The target was a tetratricopeptide repeat-containing protein from Alphaproteobacteria, with the sequence: MAGRGDGIGRLEGLYNRVTADTPDGARTLNVKSVMALDNDRPNEAAELIGRALVIEPAEYAYLFHLAKVCAKAGWWSHCVDALRRAIYVDPVNPEAWYGLGRAFEELDSIGEAEVCWRQCLALDPKHIGAREALVAHARR

The starting binder was a 114-residue nanobody (VHH), with the sequence: QVQLQESGGGLVQAGGSLRLSCAASGSISSSAFMGWYRQAPGKQREFVAISWSGINYYAGSVKGRFTISRDNAKNTVYLQMNSLEPEDTAVYYCNVNDASGSYWGQGTQVTVSA

Computed backbone of the complex, before any changes:
């Protein structure tokens, strides 16, 4: 059995060496995270995107996806943190400001939410979600 | 009601520097954004920089050349503009976004000659 056991063991060793030499890149980790989130596995999605962010810590798309993972999981304080990081990287993207307002809204921080939505509108005056959100809270 | 007064604009040669100031009067919440937008002739208004909660944010086109700072005791925001280029020519508007509303200054002209 040494030959068969040796053959299988060498194949596993080669496979492990190849996968260790070519680990998932940040893009692959992000894709896997999106798939995990789409399948309602937010803890796995968070771990995967977290690994992508170790490789590419200033990538807007990964930070924004992390915020979506946190939002789906109801981790609103972490969602705020991810969106602040995304905004630091790209402060002119109105969607990050809009999302930050939604996260503050979920934390019942309505004043902070409204400031974020006004910033979204300063960047994109036609942003429907931010406008509707401000109208909704004006009646409270 | 917040009223804003900009100052510090003017004419400068390329490579030069200017410092803009914007003083806010009235009541401003601690969560307010204070910052700058600009509008060149024939173009849409564009974001330049904001200061919020001790963190500063910049448009990519000005990052490394412009520095925003904020003096909360004076309700004043500053924009230090270094290495100015002709494409920085614009009217610069101070903006304060507060829970109660969005407030804009009248603008100050910055002109950068070649």
């Amino acid at each position: 059995m040494a030959g068969r056991g040796d053959g299988i063991g060498r194949l596993e060793g080669l496979y492990n060496r190849v996968t260790a030499d070519t680990p998932d890149g940040a893009r692959t980790l992000n894709v896997k995270s999106v798939m995990a989130l789409d399948n309602d596995r937010p803890n796995e999605a968070a771990e995967l995107i977290g690994r992508a962010l170790v490789i590419e810590p200033a990538e807007y798309a990964y930070l924004f996806h992390l915020a979506k993972v946190c939002a789906k999981a109801g981790w609103w304080s972490h969602c705020v943190d991810a969106l602040r990081r995304a905004i630091y990287v790209d402060p002119v993207n109105p969607e990050a400001w809009y999302g930050l307002g939604r996260a503050f809204e979920e934390l019942d921080s309505i004043g902070e939410a409204e400031v974020c939505w006004r910033q979204c509108l300063a960047l994109d005056p036609k942003h429907i979600g931010a406008r509707e959100a401000l109208v909704a809270h004006a009646r409270r | 009601q917040v009223q804003l007064q900009e100052s510090g604009g003017g004419l400068v040669q390329a490579g030069g520097s200017l410092r803009l100031s914007c003083a806010a009067s009235g009541s401003i919440s601690s969560s307010a954004f204070m910052g700058w937008y600009r509008q060149a002739p024939g173009k849409q208004r564009e974001f330049v920089a904001i200061s919020w909660s001790g963190i500063n944010y910049y448009a990519g086109s000005v990052k490394g050349r412009f520095t925003i700072s904020r003096d909360n005791a004076k309700n004043t925001v500053y924009l230090q503009m270094n290495s100015l280029e002709p494409e920085d020519t614009a009217v610069y508007y101070c903006n304060v976004n507060d829970a109660s509303g969005s407030y804009w200054g009248q603008g100050t002209q910055v002109t950068v000659s070649a």

The site was a largely helical surface extending from Arg84 to Pro125 of the target. In the starting complex, binder CDR2 residues Ile55 and Tyr57 lay against target Tyr88, while binder Phe33, Ile50 and Trp52 gathered around target Trp97. CDR3 met target Gly111, Arg118 and Gln119. From the binder framework, Phe47 covered target Pro91, Val92 and Leu123, and binder Tyr37 and Arg45 formed hydrogen bonds to target Gln119 and the backbone of target Ala122, respectively. Residues are numbered sequentially along each chain, not by an antibody scheme. All structures and binding outcomes described here were computed rather than measured.

With I55V+S100V, binding was expected to increase relative to the starting design. Binder Val55, one carbon smaller than isoleucine, kept the contact with target Tyr88. In CDR3, Ser100 had only grazed target Arg118, whereas Val100 formed a backbone hydrogen bond to it. A β-branched side chain may have favored a backbone conformation suited to that bond, although neither change was tested alone. This mutant became the running best.

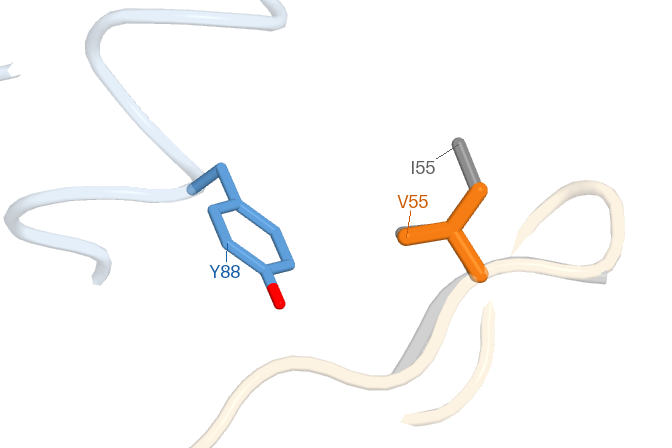
I55V beside target Tyr88, with the old side chain in gray, the new one in orange and the target residue in blue. In every panel, a dashed line is a polar contact in that particular model; the description keeps to bonds found in a majority of the models.

By the model's reckoning, Y58I+A99L was a far weaker binder than the running best, and it could not be placed reliably on the target. Binder Tyr58 had made only marginal contact with target Pro91, but binder Ala99 had fitted against target Gly111 while its backbone bonded to target Arg118. Leucine may have been too bulky there, though loss of the ring at position 58 could also have contributed. Neither change was kept.

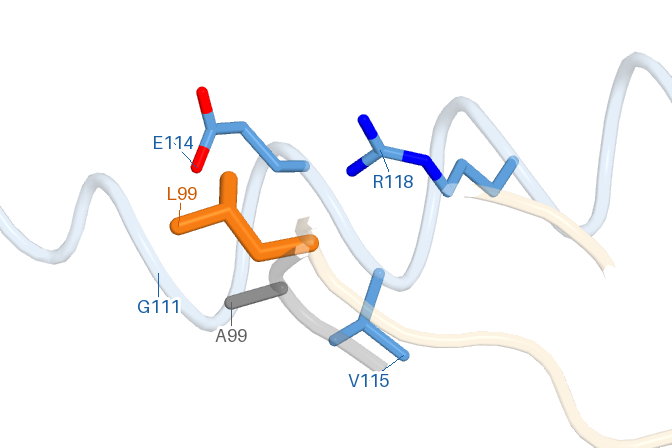
A99L laid onto the earlier design's pose, with target Gly111, Glu114, Val115 and Arg118.

I50L+Y58F seemed to help predicted binding. Both changes were in CDR2, where Leu50 rested on target Trp97 as isoleucine had, and Phe58 remained at the fringe of target Pro91. The contacts therefore did not explain the gain or show which change produced it. Both were carried forward.

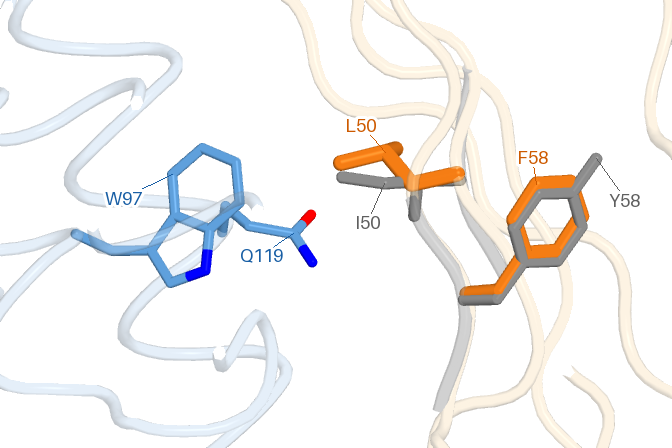
I50L+Y58F, shown with target Trp97 and Gln119.

Once F58V+D98N was introduced, binding was expected to fall far below that of the running best, and no reliable complex emerged. Binder Asp98 had bonded to target Arg118 through its backbone, which asparagine could in principle also do, but its negative charge may have complemented the arginine. Alternatively, the ring at binder position 58 may have supported CDR2 despite scarcely reaching the target. The pair was discarded.

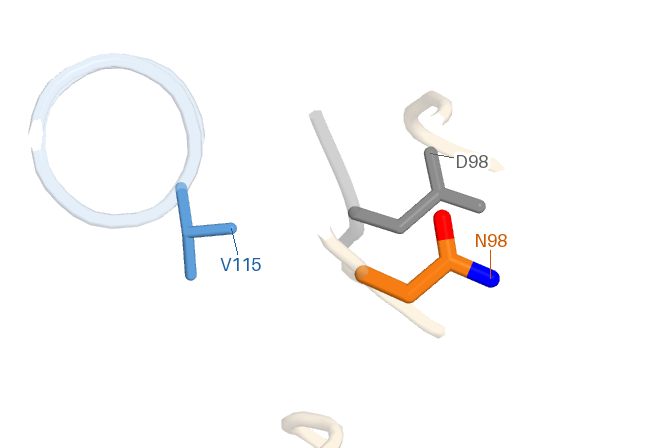
D98N in the binder, near target Val115.

The model rated Y57F+S102D a much weaker binder than the running best and left its placement uncertain. Tyr57 in CDR2 had lain across target Ile87, Tyr88 and Pro91, while Ser102 in CDR3 had just brushed target Arg118. The mutant removed a hydroxyl from one loop and added a charge to the other, so this comparison alone could not separate the effects. It was not retained.

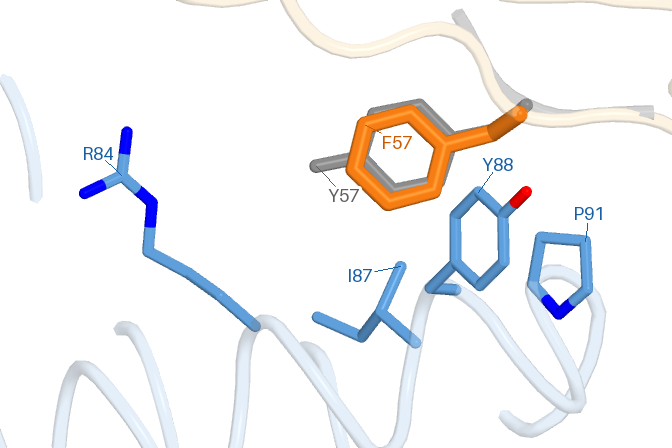
Y57F among target Arg84, Ile87, Tyr88 and Pro91.

Y57F alone appeared to hurt predicted binding severely and was also rejected. Phenylalanine preserved the ring that had packed against target Ile87, Tyr88 and Pro91, yet no dependable binding mode was found. This implicated the hydroxyl of binder Tyr57. No hydrogen bond from that group to the target had been identified, so the contacts left its role unexplained.

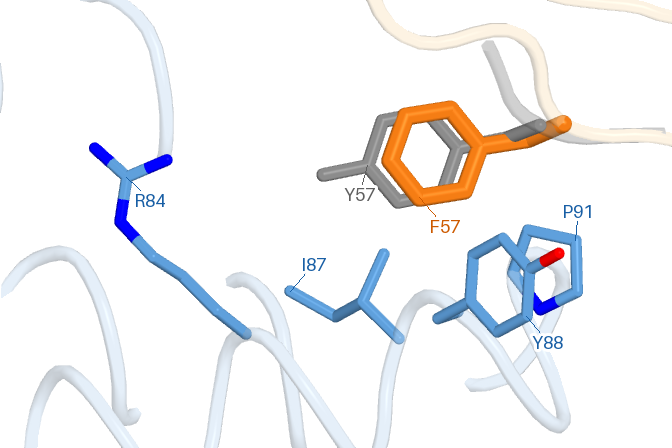
Position 57 of the binder in Y57F, with target Arg84, Ile87, Tyr88 and Pro91.

For Y57F+V100S, binding was expected to decrease sharply relative to the running best, and the complex was poorly defined. Binder position 100 returned to serine, which had earlier lacked the backbone hydrogen bond to target Arg118. Because Y57F was sufficient for a large loss, little could be inferred about this reversion. Tyr57 and Val100 stayed in the binder.

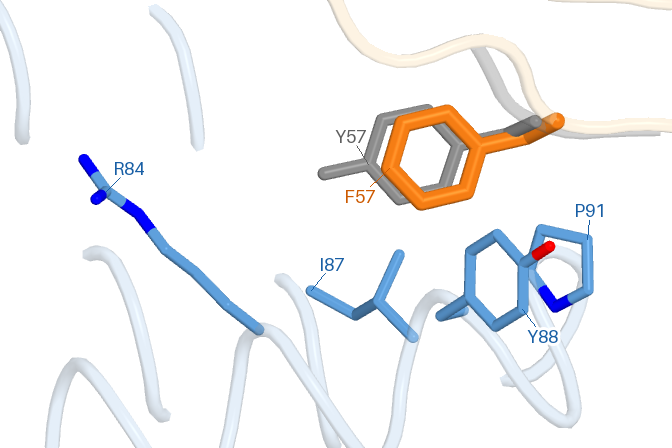
The Y57F change beside target Arg84, Ile87, Tyr88 and Pro91.

As modelled, S102D was a weaker binder than the running best. Binder Asp102 packed against target Arg118, which serine had hardly reached, giving an apparently favorable pairing of charges. Elsewhere, binder Asn97 exchanged its hydrogen bond to target Gln119 for packing on target Val115 and a bond to that residue's backbone. Binder Phe33 and Trp52 also lost touch with target Cys116 and Phe104, respectively. Whether any of these shifts caused the decline was unclear, but placing an acid beside the arginine brought no net benefit, and Ser102 was retained.

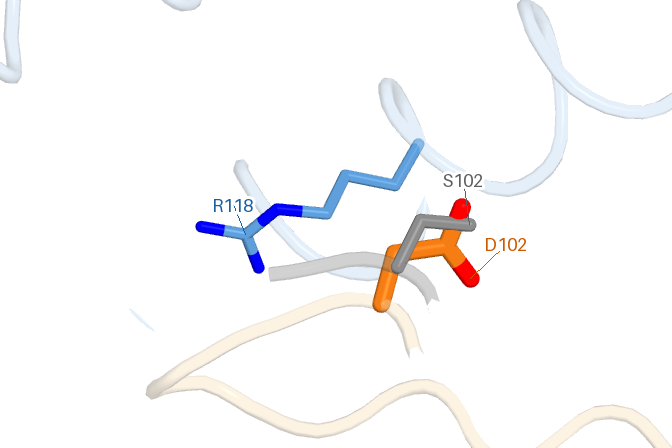
S102D in the binder, next to target Arg118.

N97I seemed to improve computed binding. In CDR3, Asn97 had touched target Arg118 and formed a hydrogen bond to target Gln119. Ile97 gave up that bond and packed against target Val115, Arg118 and Gln119. A branched hydrocarbon probably suited the surface formed by the valine and the aliphatic portions of its polar neighbors. The gain came despite loss of the contacts from binder Phe33 to target Cys116 and from binder Trp52 to target Phe104, suggesting that these were dispensable. This mutant became the running best.

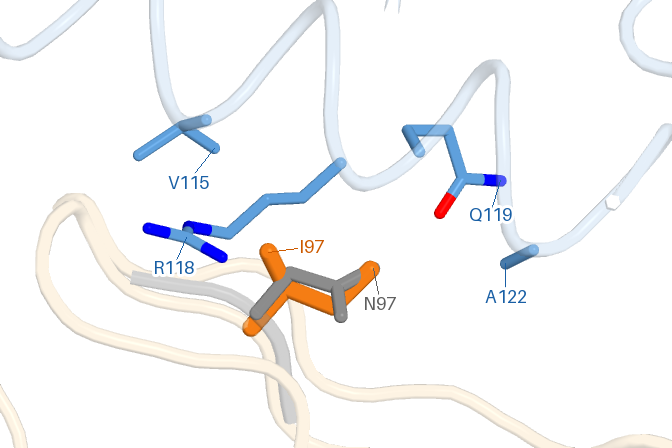
N97I with target Val115, Arg118, Gln119 and Ala122.

When Y57F+S102D was made in the Ile97 background, binding was expected to drop far below that of the running best. No trustworthy placement was obtained, so the fate of the contacts around target Tyr88 and Arg118 could not be assessed. Each change had been unfavorable alone, and the new packing at binder position 97 did not rescue the pair. Neither was adopted.

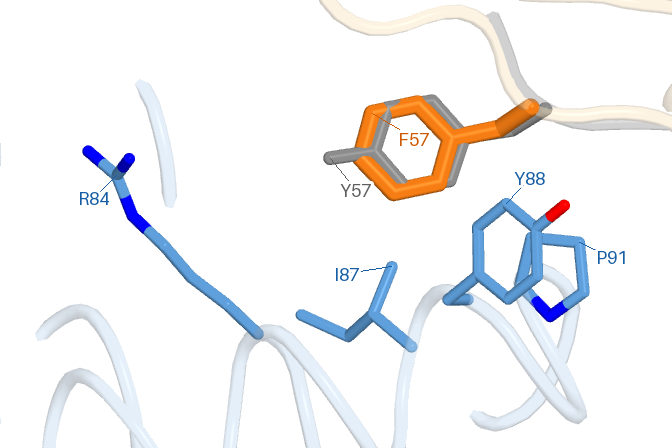
Y57F and the neighboring target residues Arg84, Ile87, Tyr88 and Pro91.

By the model's estimate, Y57F alone in this background was a far weaker binder than the running best. Here a complex was obtained, and binder Phe57 lay on target Ile87, Tyr88 and Pro91 just as tyrosine had. The contacts thus failed to account for the loss. The hydroxyl may have helped to orient the ring or suited a partly solvated environment, and Tyr57 was kept.

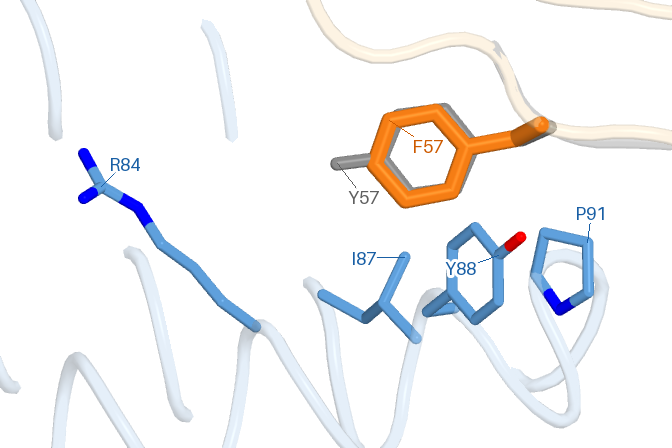
Close-up of Y57F with target Arg84, Ile87, Tyr88 and Pro91.

L50I+Y57F appeared to damage predicted binding greatly, leaving the binder without a well-defined position. Isoleucine and leucine at binder position 50 had both contacted target Trp97 in earlier designs. Any effect of that reversion was masked by Y57F, which could account for the result by itself. The running best was unchanged.

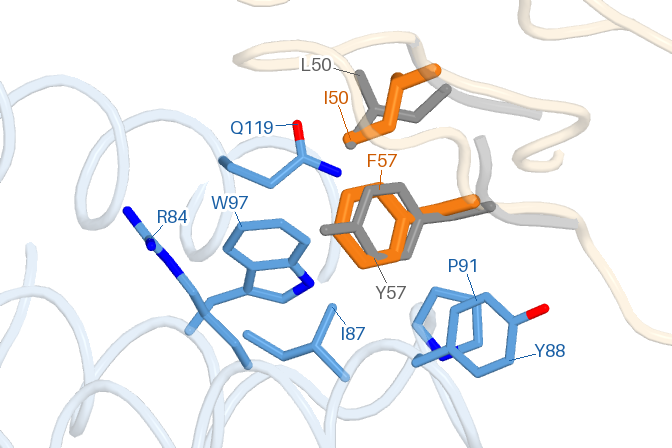
L50I+Y57F with target Arg84, Ile87, Tyr88, Pro91, Trp97 and Gln119.

With F33D+N56D, a large decrease in binding was expected relative to the running best, and no convincing complex was found. Phe33 in CDR1 had packed against target Trp97, Val115 and Gln119, whereas Asn56 in CDR2 had only skimmed target Tyr88. Replacing a central aromatic ring with a short carboxylate would plausibly remove packing and impose a cost for burying charge. F33D was thus the likelier cause, although it was not isolated. Both changes were dropped.

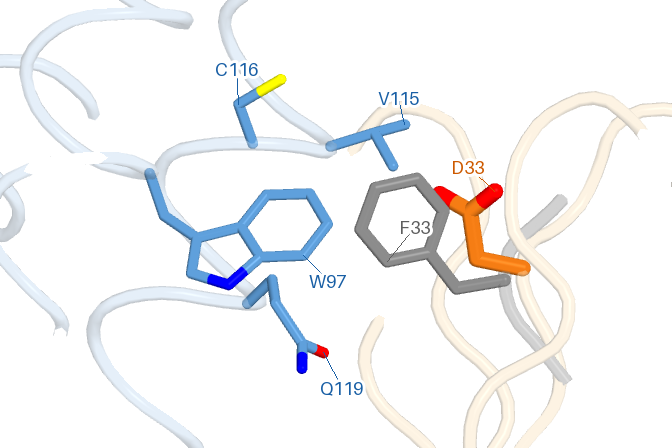
F33D laid onto the earlier design's pose, with target Trp97, Val115, Cys116 and Gln119.

The model judged L50I+I97N a weaker binder than the running best. Binder Ile50 still touched target Trp97, and binder Trp52 gained a contact with target Cys116. Binder Asn97 recovered its hydrogen bond to target Gln119 but lacked the packing on target Val115. The result agreed with a preference for hydrophobic contact at position 97, without establishing a separate effect at position 50. Leu50 and Ile97 were retained.

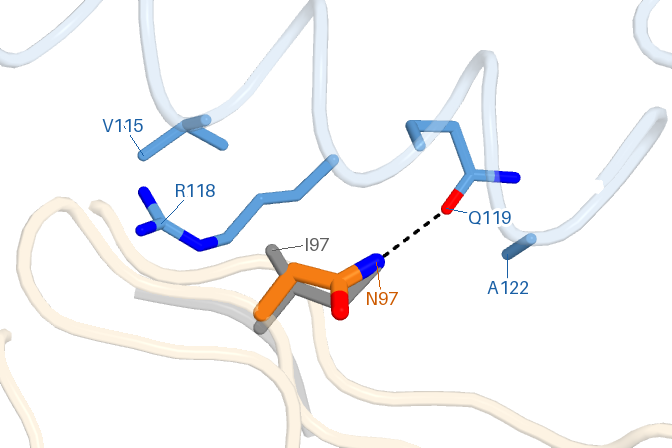
I97N beside target Val115, Arg118, Gln119 and Ala122.

W52F seemed to hurt computed binding badly, and the mutant could not be positioned with confidence. The indole of Trp52 in CDR2 had spanned target Arg84, Trp97 and Leu100. A smaller phenyl ring probably could not cover the same surface, suggesting that aromatic character alone was insufficient. The change was not kept.

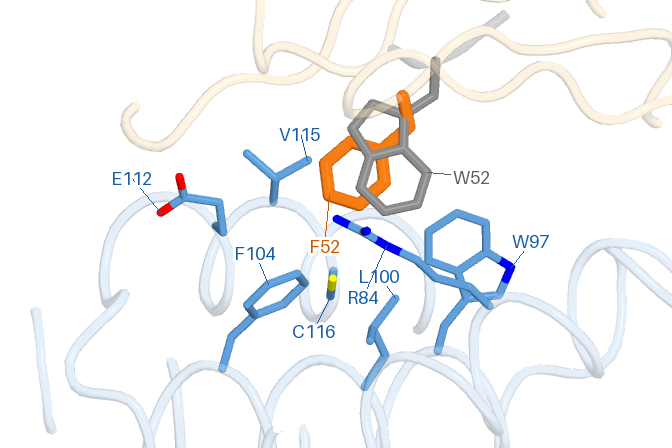
W52F among target Arg84, Trp97, Leu100, Phe104, Glu112, Val115 and Cys116.

Once V55R was introduced, binding was expected to decline steeply from that of the running best, and no reliable arrangement was obtained. Both valine and isoleucine at this CDR2 position had rested against target Tyr88. Arginine replaced a compact hydrophobic group with a long, charged one, which may have fitted poorly or been repelled by nearby target Arg84. Binder Val55 was retained.

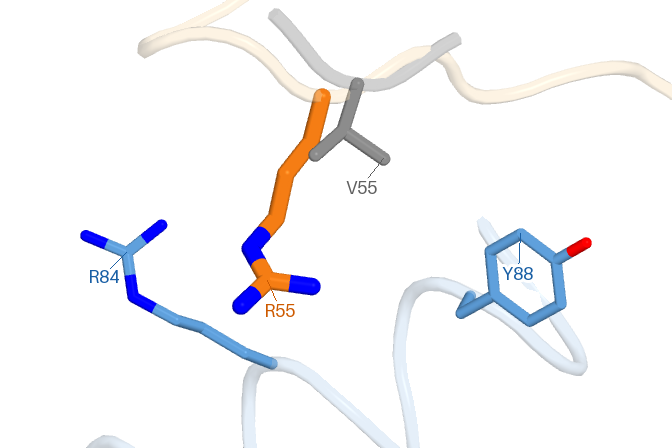
V55R with target Arg84 and Tyr88.

By the model's reckoning, W52L+A99D was a much weaker binder than the running best, with an unresolved binding mode. Leucine removed the broad ring that had covered target Arg84, Trp97 and Leu100, and the loss was consistent with that seen for W52F. Aspartate at binder position 99 also introduced charge where a methyl group had fitted against target Gly111, but its own effect could not be determined. Neither change was carried forward.

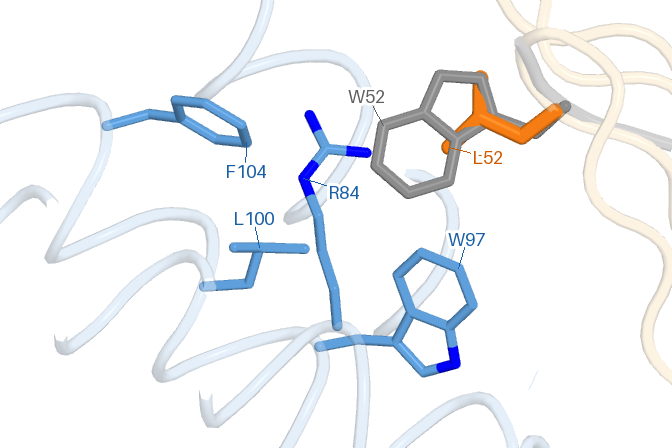
W52L laid onto the earlier design's pose, with target Arg84, Trp97, Leu100 and Phe104.

A99P seemed to help predicted binding. Like alanine, Pro99 in CDR3 touched target Gly111 and formed a backbone hydrogen bond to target Arg118, but it also reached target Val115. Proline lacks an amide hydrogen, yet its carbonyl can still accept a bond from arginine. The gain may have reflected the added packing, restriction of the loop to a suitable conformation, or both. The change was retained.

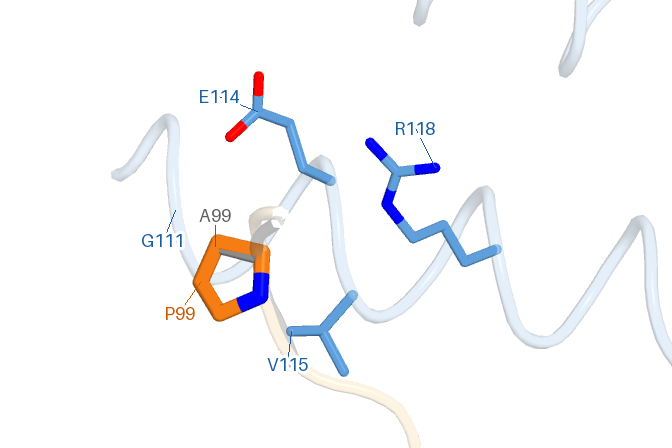
A99P with target Gly111, Glu114, Val115 and Arg118.

The best design overall carried I50L+I55V+Y58F+N97I+A99P+S100V. It was predicted to bind far better than the starting nanobody, although confidence in its modelled interface was moderate.

Its sequence was: QVQLQESGGGLVQAGGSLRLSCAASGSISSSAFMGWYRQAPGKQREFVALSWSGVNYFAGSVKGRFTISRDNAKNTVYLQMNSLEPEDTAVYYCNVIDPVGSYWGQGTQVTVSA

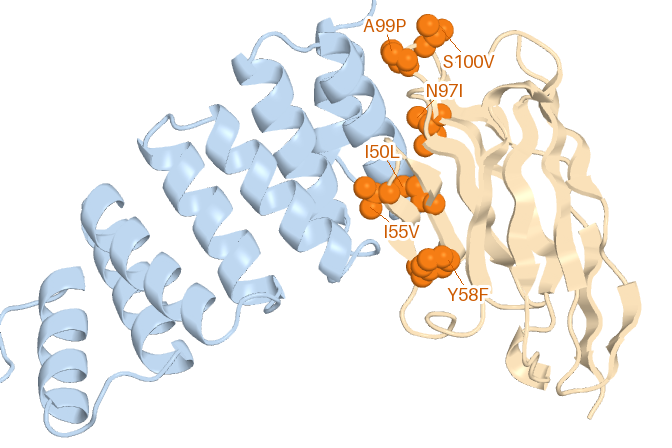
The whole final complex, with the target in pale blue, the binder in pale orange and the side chains that differ from the start as orange spheres.

Taken together, the predictions favored a binder that covered this helical surface with aromatic and compact hydrophobic side chains. The clearest requirements were tryptophan at binder position 52, against target Arg84, Trp97 and Leu100, and tyrosine at position 57, against target Ile87, Tyr88 and Pro91. Binder Phe33 and Leu50 completed the packing around target Trp97, and a small aliphatic residue at binder position 55 suited target Tyr88. In CDR3, isoleucine at 97 and proline at 99 were each favored and each reached target Val115, while the binder backbone at 99 and 100 engaged target Arg118. Binder Leu50, Val55, Phe58 and Val100 were gained in pairs, so their individual value remained uncertain. Framework residues Tyr37, Arg45, Phe47 and Trp104 together contacted the target around Pro91, Gln119, Ala122 and Leu123, but were never varied.

The predictions argued against phenylalanine at binder position 52 or 57, however conservative it appeared, and against arginine at 55, aspartate at 102 and a return to asparagine at 97. Paired changes gave less direct warnings against aspartate at 33 or 56, a nonaromatic residue at 58, asparagine at 98, and leucine or aspartate at 99. No mutant that added a charged side chain improved predicted binding. The favored designs kept the central aromatic residues intact and added close hydrophobic packing beside them, while preserving the backbone hydrogen bonds to target Arg118.